Side chain choices for a minibinder against a helix-turn-helix DNA binding domain protein

The binder covers a mostly helical surface of this helix-turn-helix DNA binding domain protein, where a hydrophobic patch lies between an aspartate and a cluster of arginines. All structures and effects described here come from computation, and none from binding measurements.

Target sequence: MGTYMGGAMSVAELDDFARSGRATEVADWVIALNLKPHTHVLYMRMCRIARIEDREGIRLTLTREEADNLSRGDGSEALNELLGVGAITKVAAYRSGKVRFQIEIYPPEVRSLMGEYRQAAGMPVVSYT

Starting binder, 67 residues: MDALEILSILFPRFRRVYDRLVRAFARILKTNDPDDIRKYVRLKPEIRNVKREINDALDKLDYEDDD

Backbone model:
């Protein structure tokens, strides 16, 4: 219990979880939001398609038509809703009309806190020991 | 039922279980009571099960789109 009470997960377990970074993992906080059904569908299918790009994050590139097809509805509305809650962020827009998105595993407020922590401590995850 | 209809049922169910999980966790932080810890632990398999059902429905949706 002492080691266990020092954290529900060890540093090694947290690091393994973060490094696994499976693109198919859907963030629970996003699923729990009261979003339109086609927005939820788009997000989860984006998570399935997205790839881990080394230190750049979990990313994918979509056209308007692909977003419509994946959402089974209005892809632009779905993307705007996801952008609005911080579930995805826009990384780049290309002249071809493709847009590159990053999947955000953590809520915006958590991301800000982790960013400050990483800068101060040089660590991407919370350290417990 | 088609995949979209299934998902429409599952998303609200997931949210309800998730809200219970968050409240249970918040109670642990306030009380540090073994009973609250046990409630939290019981909810984890429930949330995993609903998430599994959602993923199964997404697999069905992917299959429908390929067809």
């Amino acid at each position: 219990m002492g080691t266990y009470m020092g954290g529900a997960m060890s540093v090694a377990e947290l690091d393994d979880f973060a490094r696994s970074g499976r693109a198919t993992e859907v963030a629970d906080w996003v699923i729990a939001l009261n979003l339109k059904p086609h927005t939820h569908v788009l997000y989860m299918r984006m998570c399935r398609i997205a790839r881990i790009e080394d230190r750049e994050g979990i990313r994918l590139t979509l056209t308007r038509e692909e977003a419509d097809n994946l959402s089974r509805g209005d892809g632009s509305e779905a993307l705007n809703e996801l952008l609005g809650v911080g579930a995805i962020t826009k990384v780049a827009a290309y002249r071809s009309g493709k847009v590159r998105f990053q999947i955000e595993i953590y809520p915006p407020e958590v991301r800000s806190l982790m960013g400050e922590y990483r800068q101060a401590a040089g660590m991407p995850v919370v350290s417990y020991t | 039922m088609d995949a979209l209809e299934i998902l429409s049922i599952l998303f609200p169910r997931f949210r309800r279980v998730y809200d219970r999980l968050v409240r249970a966790f918040a109670r642990i932080l306030k009380t540090n009571d073994p009973d609250d810890i046990r409630k939290y632990v019981r909810l984890k398999p429930e949330i995993r099960n609903v998430k599994r059902e959602i993923n199964d429905a997404l697999d069905k949706l992917d299959y429908e789109d390929d067809d």

The binder's first helix lays F11, F14 and Y18 across the patch around target I31, A32 and M44. On its second helix, K51 pairs with target D28, while D59, D62, E64 and D65 face target R45, R48 and R72. Each variant is compared with the parent sequence, meaning the best design so far, and all substitutions are in the binder.

D65V is predicted to diminish binding. The aspartate, near the end of the second helix, forms salt bridges with target R45 and R72, which valine cannot do. The variant has no reliable pose, so lost charge pairing is only a likely explanation.

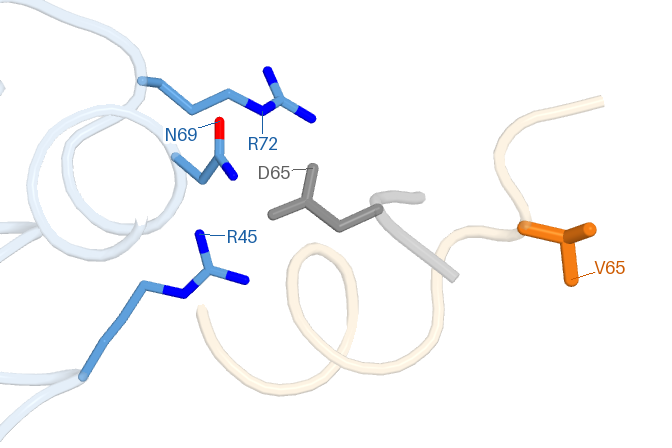
D65V laid onto the parent pose near target R45, N69 and R72, with the old side chain gray, the new one orange and target residues blue. Throughout, dashed lines are the polar contacts of just the one model drawn; the description keeps to bonds found in a majority of the models.

N55Q, in the second helix, gives a predicted gain. Both amides hydrogen bond to target R48, as does the backbone here. Elsewhere, binder K51 picks up target I31 and binder L61 picks up target V41, although E64 loses its salt bridge. The longer side chain may let the helix settle more favorably. Q55 joins the parent sequence.

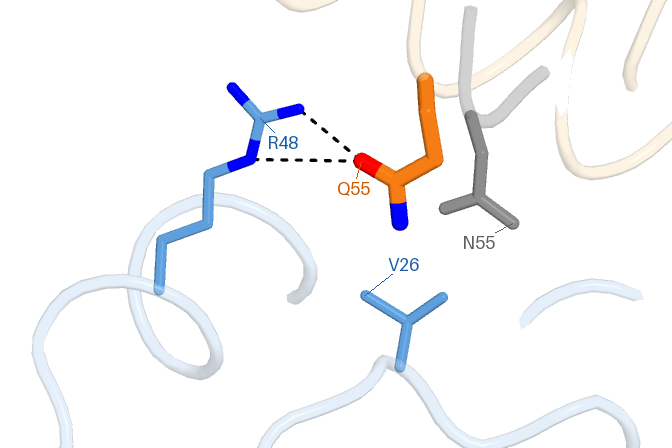
N55Q with target V26 and R48.

Together, L4M, K44R, R48A and I54M are predicted to boost binding. M4 in the first helix packs against target V41, which leucine only grazed, and against R72. M54 in the second helix keeps isoleucine's contact with target M44 and adds I31. Binder positions 44 and 48 make no stable contact before or after, and the E64 salt bridge returns. Fuller hydrophobic packing is plausible, but no single substitution can take the credit. All four are carried forward.

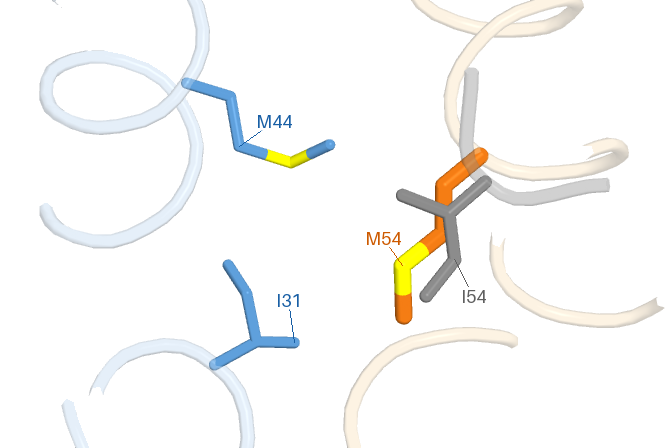
I54M with target I31 and M44.

V22M with F25R is predicted to improve binding. These first-helix positions are peripheral: residue 22 goes from brushing target M1 to no lasting contact, and residue 25 barely reaches target E13 in either form. Binder R15 moves its backbone-directed hydrogen bond from target L33 to A32. The contacts do not really explain the result. Both substitutions enter the parent sequence.

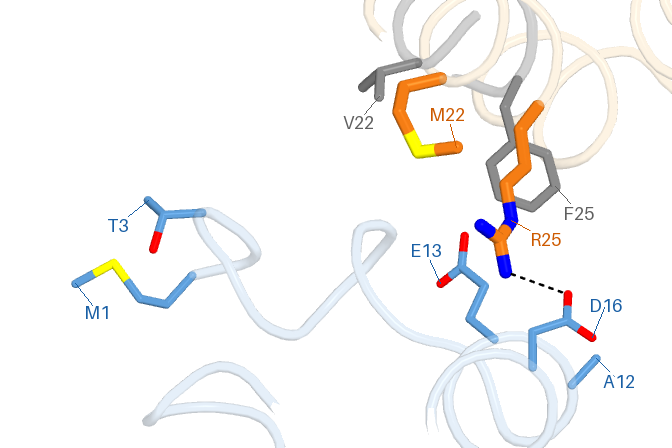
F25R and V22M with target M1, T3, A12, E13 and D16.

A predicted loss follows from S8A and K51G. Alanine gives up only a faint contact with target P37, whereas glycine removes the salt bridge to target D28, and the pose shifts. Glycine also tends to destabilize helices, making position 51 the likelier cause. The parent sequence stays.

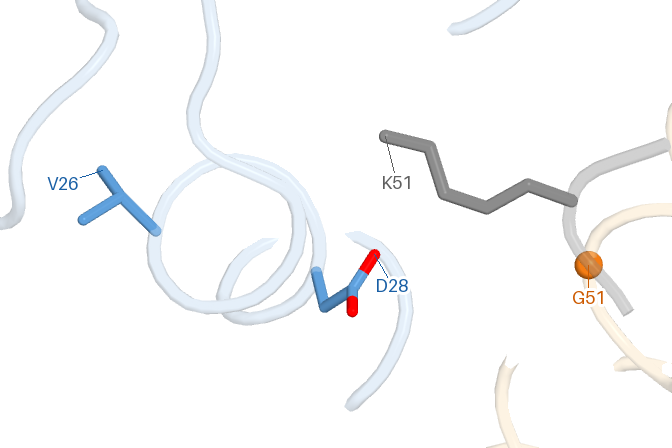
K51G with target V26 and D28.

The combination F14S, R25Q, L58M and D59N is predicted to impair binding severely. F14 packs against target D28, I31 and A32, while the small, polar serine just skims I31. N59 loses the salt bridge to target R48, and binder Q55 loses its hydrogen bonds to that arginine too. M58 still packs, trading target R48 for V41 and R45, and residue 25 remains marginal. Weakening both the patch and the grip on R48 probably explains the outcome, and none of these is kept.

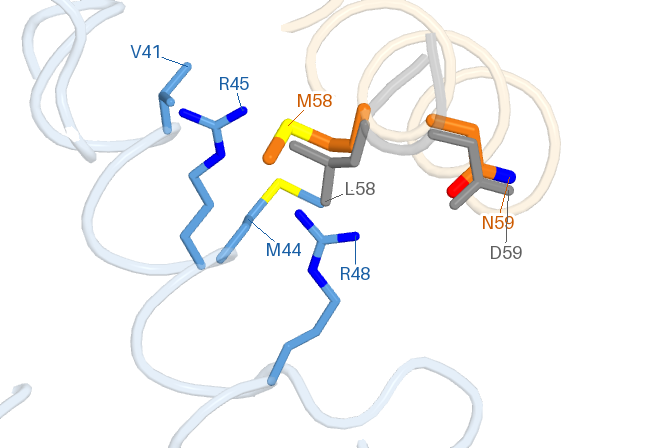
L58M and D59N with target V41, M44, R45 and R48.

E64R alone brings a large predicted loss. The glutamate pairs with target R72, and its replacement puts a positive charge beside that same arginine. Attraction presumably turns into repulsion, so E64 stays.

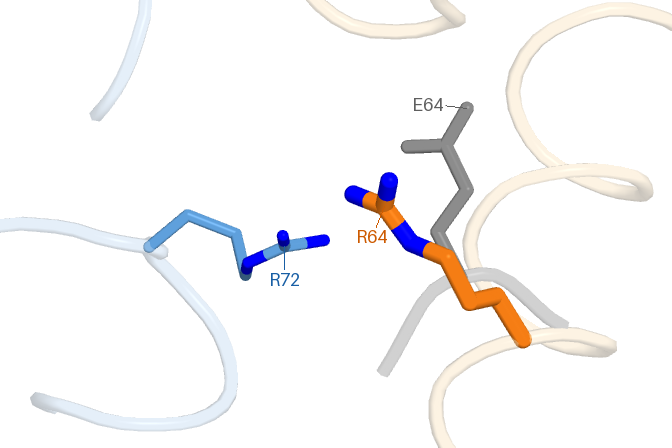
E64R with target R72.

L7N, K51Y, D62F and D65N are together predicted to diminish binding sharply. No dependable pose emerges. In the parent, L7 only brushes target V41, but K51 pairs with target D28, D62 with R45 and R48, and D65 with R45 and R72. Neutralizing all these charged partners is the probable cause, and the variant is dropped.

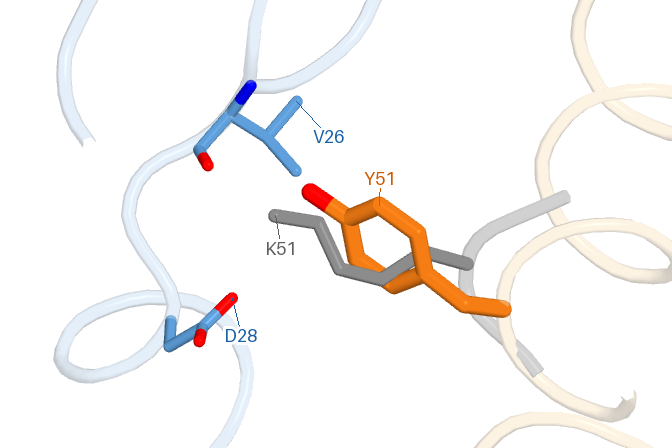
K51Y laid onto the parent pose near target V26 and D28.

For F11W, L29I, Y40P and D65S, the result is a large predicted loss. Tryptophan retains phenylalanine's contacts with target P37, H40 and V41 but misses M44. S65 hardly touches the arginines that aspartate paired with, and the E64 salt bridge disappears. Binder positions 29 and 40 have no steady target contact, though proline could disrupt the second helix. With several possible causes, tryptophan cannot be judged separately. The parent is retained.

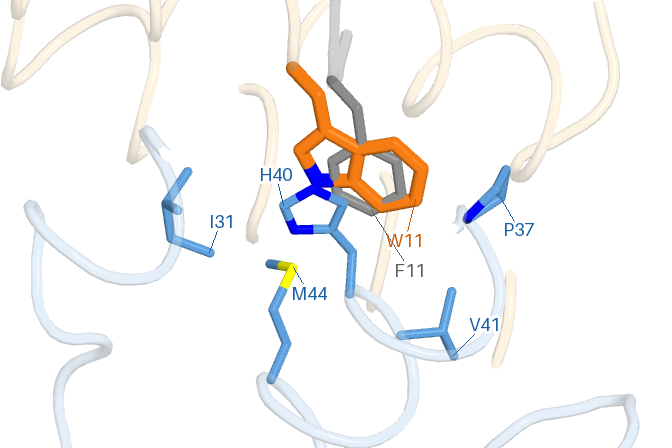
F11W with target I31, P37, H40, V41 and M44.

Restoring the starting residues through M4L, M22V, R25F and Q55N is predicted to impair binding greatly. L4 keeps target R72 but loses V41, and N55 holds target R48 only through its backbone. F25 now packs against target M9, L14 and F17, while residue 22 stays out of contact. Extra hydrophobic contacts evidently do not guarantee a better prediction. The result agrees with the earlier gains, so the reversions are discarded.

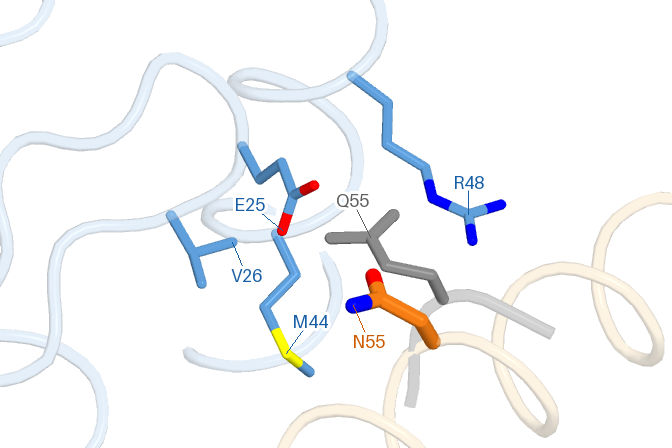
Q55N with target E25, V26, M44 and R48.

L7W, Y18F, M54A and D59Q also produce a large predicted loss, with no trustworthy pose. They add bulk where L7 grazes target V41, remove the hydroxyl from a ring lying on target D28 and A32, shorten the side chain covering target I31 and M44, and neutralize a partner of target R48. Their individual costs cannot be separated, and none is adopted.

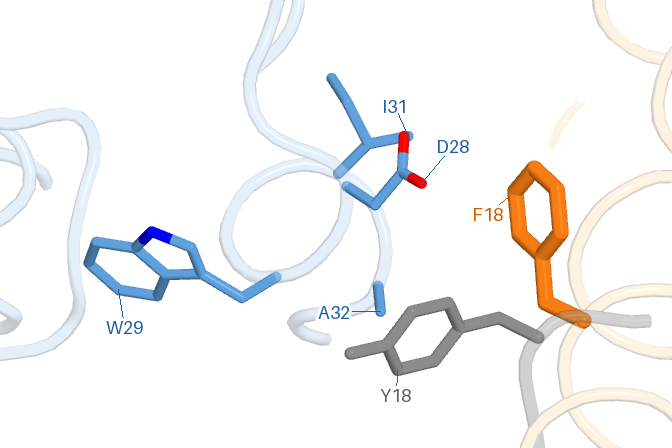
Y18F laid onto the parent pose near target D28, W29, I31 and A32.

M1P with M54I leaves predicted binding essentially unchanged. The binder's first residue makes no stable contact either way. I54 keeps target M44 but loses I31, which binder K51 picks up as the pose shifts. Position 54 therefore seems to accept either hydrophobic residue. The parent sequence keeps both methionines.

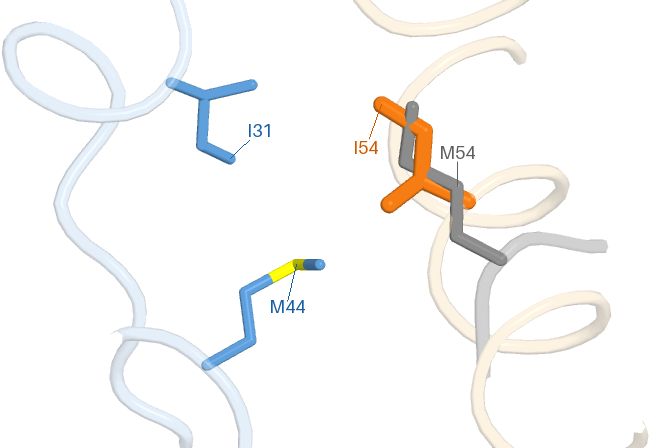
M54I with target I31 and M44.

Y18M plus K51R is predicted to diminish binding greatly. Yet M18 still packs against target D28 and A32, and R51 still forms the salt bridge with D28. The visible casualty is the hydrogen bond from binder R15 to the backbone of target A32. Side chain shape may matter here, but the contacts explain little of so large an effect. Y18 and K51 stay.

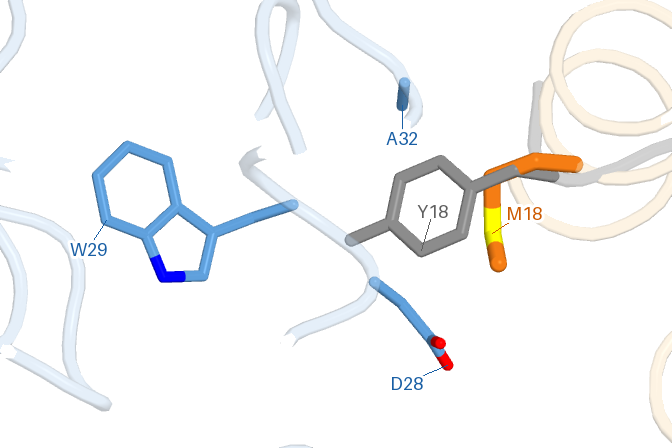
Y18M with target D28, W29 and A32.

With I47T and D65N comes a predicted loss. T47 gives up a slight contact with target D28. Asparagine resembles aspartate in shape but is neutral, and it replaces the salt bridges to target R45 and R72 with a hydrogen bond to R72. Binder M4 and E64 also lose hold of R72. As with D65V, the missing charge is a reasonable suspect, and the parent stands.

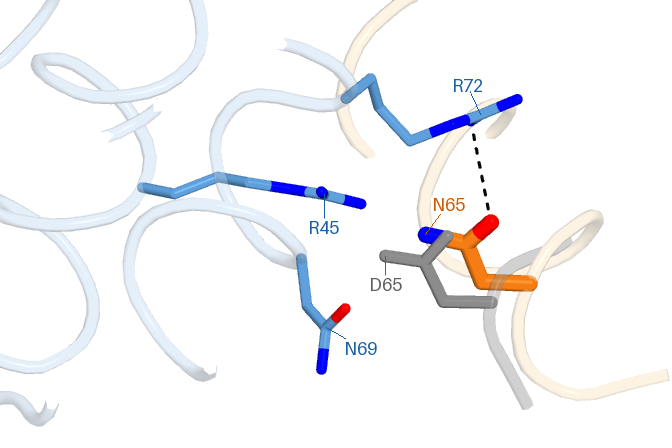
D65N with target R45, N69 and R72.

R15H, K51R, Q55H and D65E are predicted to impair binding as a group. H15 keeps the hydrogen bond to the target A32 backbone but loses the one to N34, along with packing on A32. R51 still pairs with target D28, H55 still hydrogen bonds to R48, and E65 still bridges R45 and R72, although binder E64 loses its pairing. Preserving the type of interaction is apparently not always enough. The set is not carried forward.

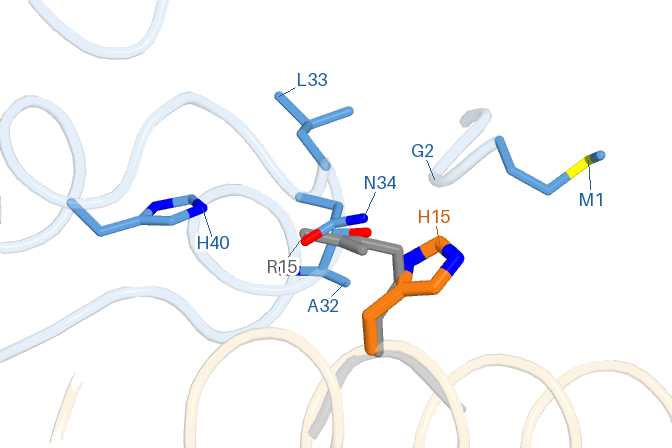
R15H with target A32, L33, N34 and H40.

Combining Q55G, L58R, L61A and D65E leads to a large predicted loss. There is no credible pose to inspect. In the parent, L58 packs against target M44 and R48, and L61 against R45 and R72. Arginine at 58 would bring positive charge toward this basic cluster, alanine would leave less packing, and glycine removes the side chain that bonds to target R48. E65 keeps its charge. These likely costs remain entangled, and the parent is unchanged.

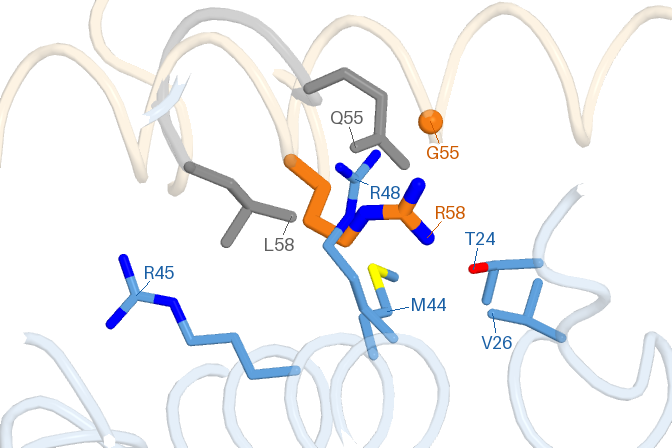
L58R and Q55G laid onto the parent pose near target V26, M44, R45 and R48.

The best design overall carries L4M, V22M, F25R, K44R, R48A, I54M and N55Q. It shows a large predicted gain over the start and has a confidently modelled interface.

Final binder: MDAMEILSILFPRFRRVYDRLMRARARILKTNDPDDIRKYVRLRPEIANVKREMQDALDKLDYEDDD

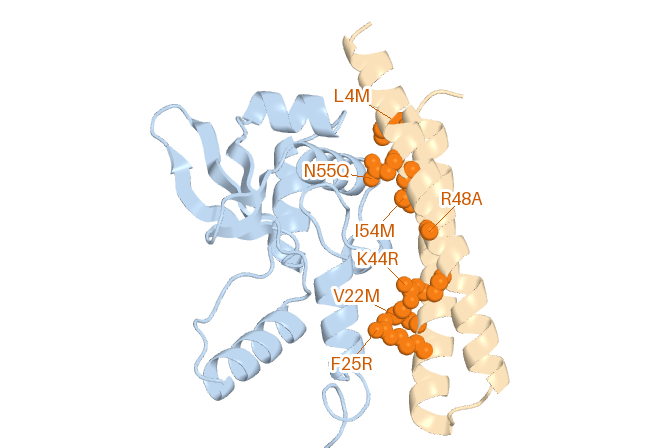
The final complex, with the target pale blue, the binder pale orange and side chains that differ from the start as orange spheres.

For this target, the predictions favor aromatic side chains at binder positions 11, 14 and 18, covering the surface from target D28 to M44. Hydrophobic residues at 4, 54, 58 and 61 extend that packing, with either methionine or isoleucine workable at 54. The preferred polar partners are binder R15 for target A32 and N34, K51 for target D28, and Q55 for target R48. Acidic residues at 59, 62, 64 and 65 complement target R45, R48 and R72.

Single substitutions give the clearest evidence: glutamine over asparagine at 55, aspartate over valine at 65, and glutamate over arginine at 64. The other preferences rest on contacts and grouped changes. The predictions argue against positive charge facing the arginine cluster, neutralizing its acidic partners, shrinking the main packing residues, or placing glycine or proline within the second helix.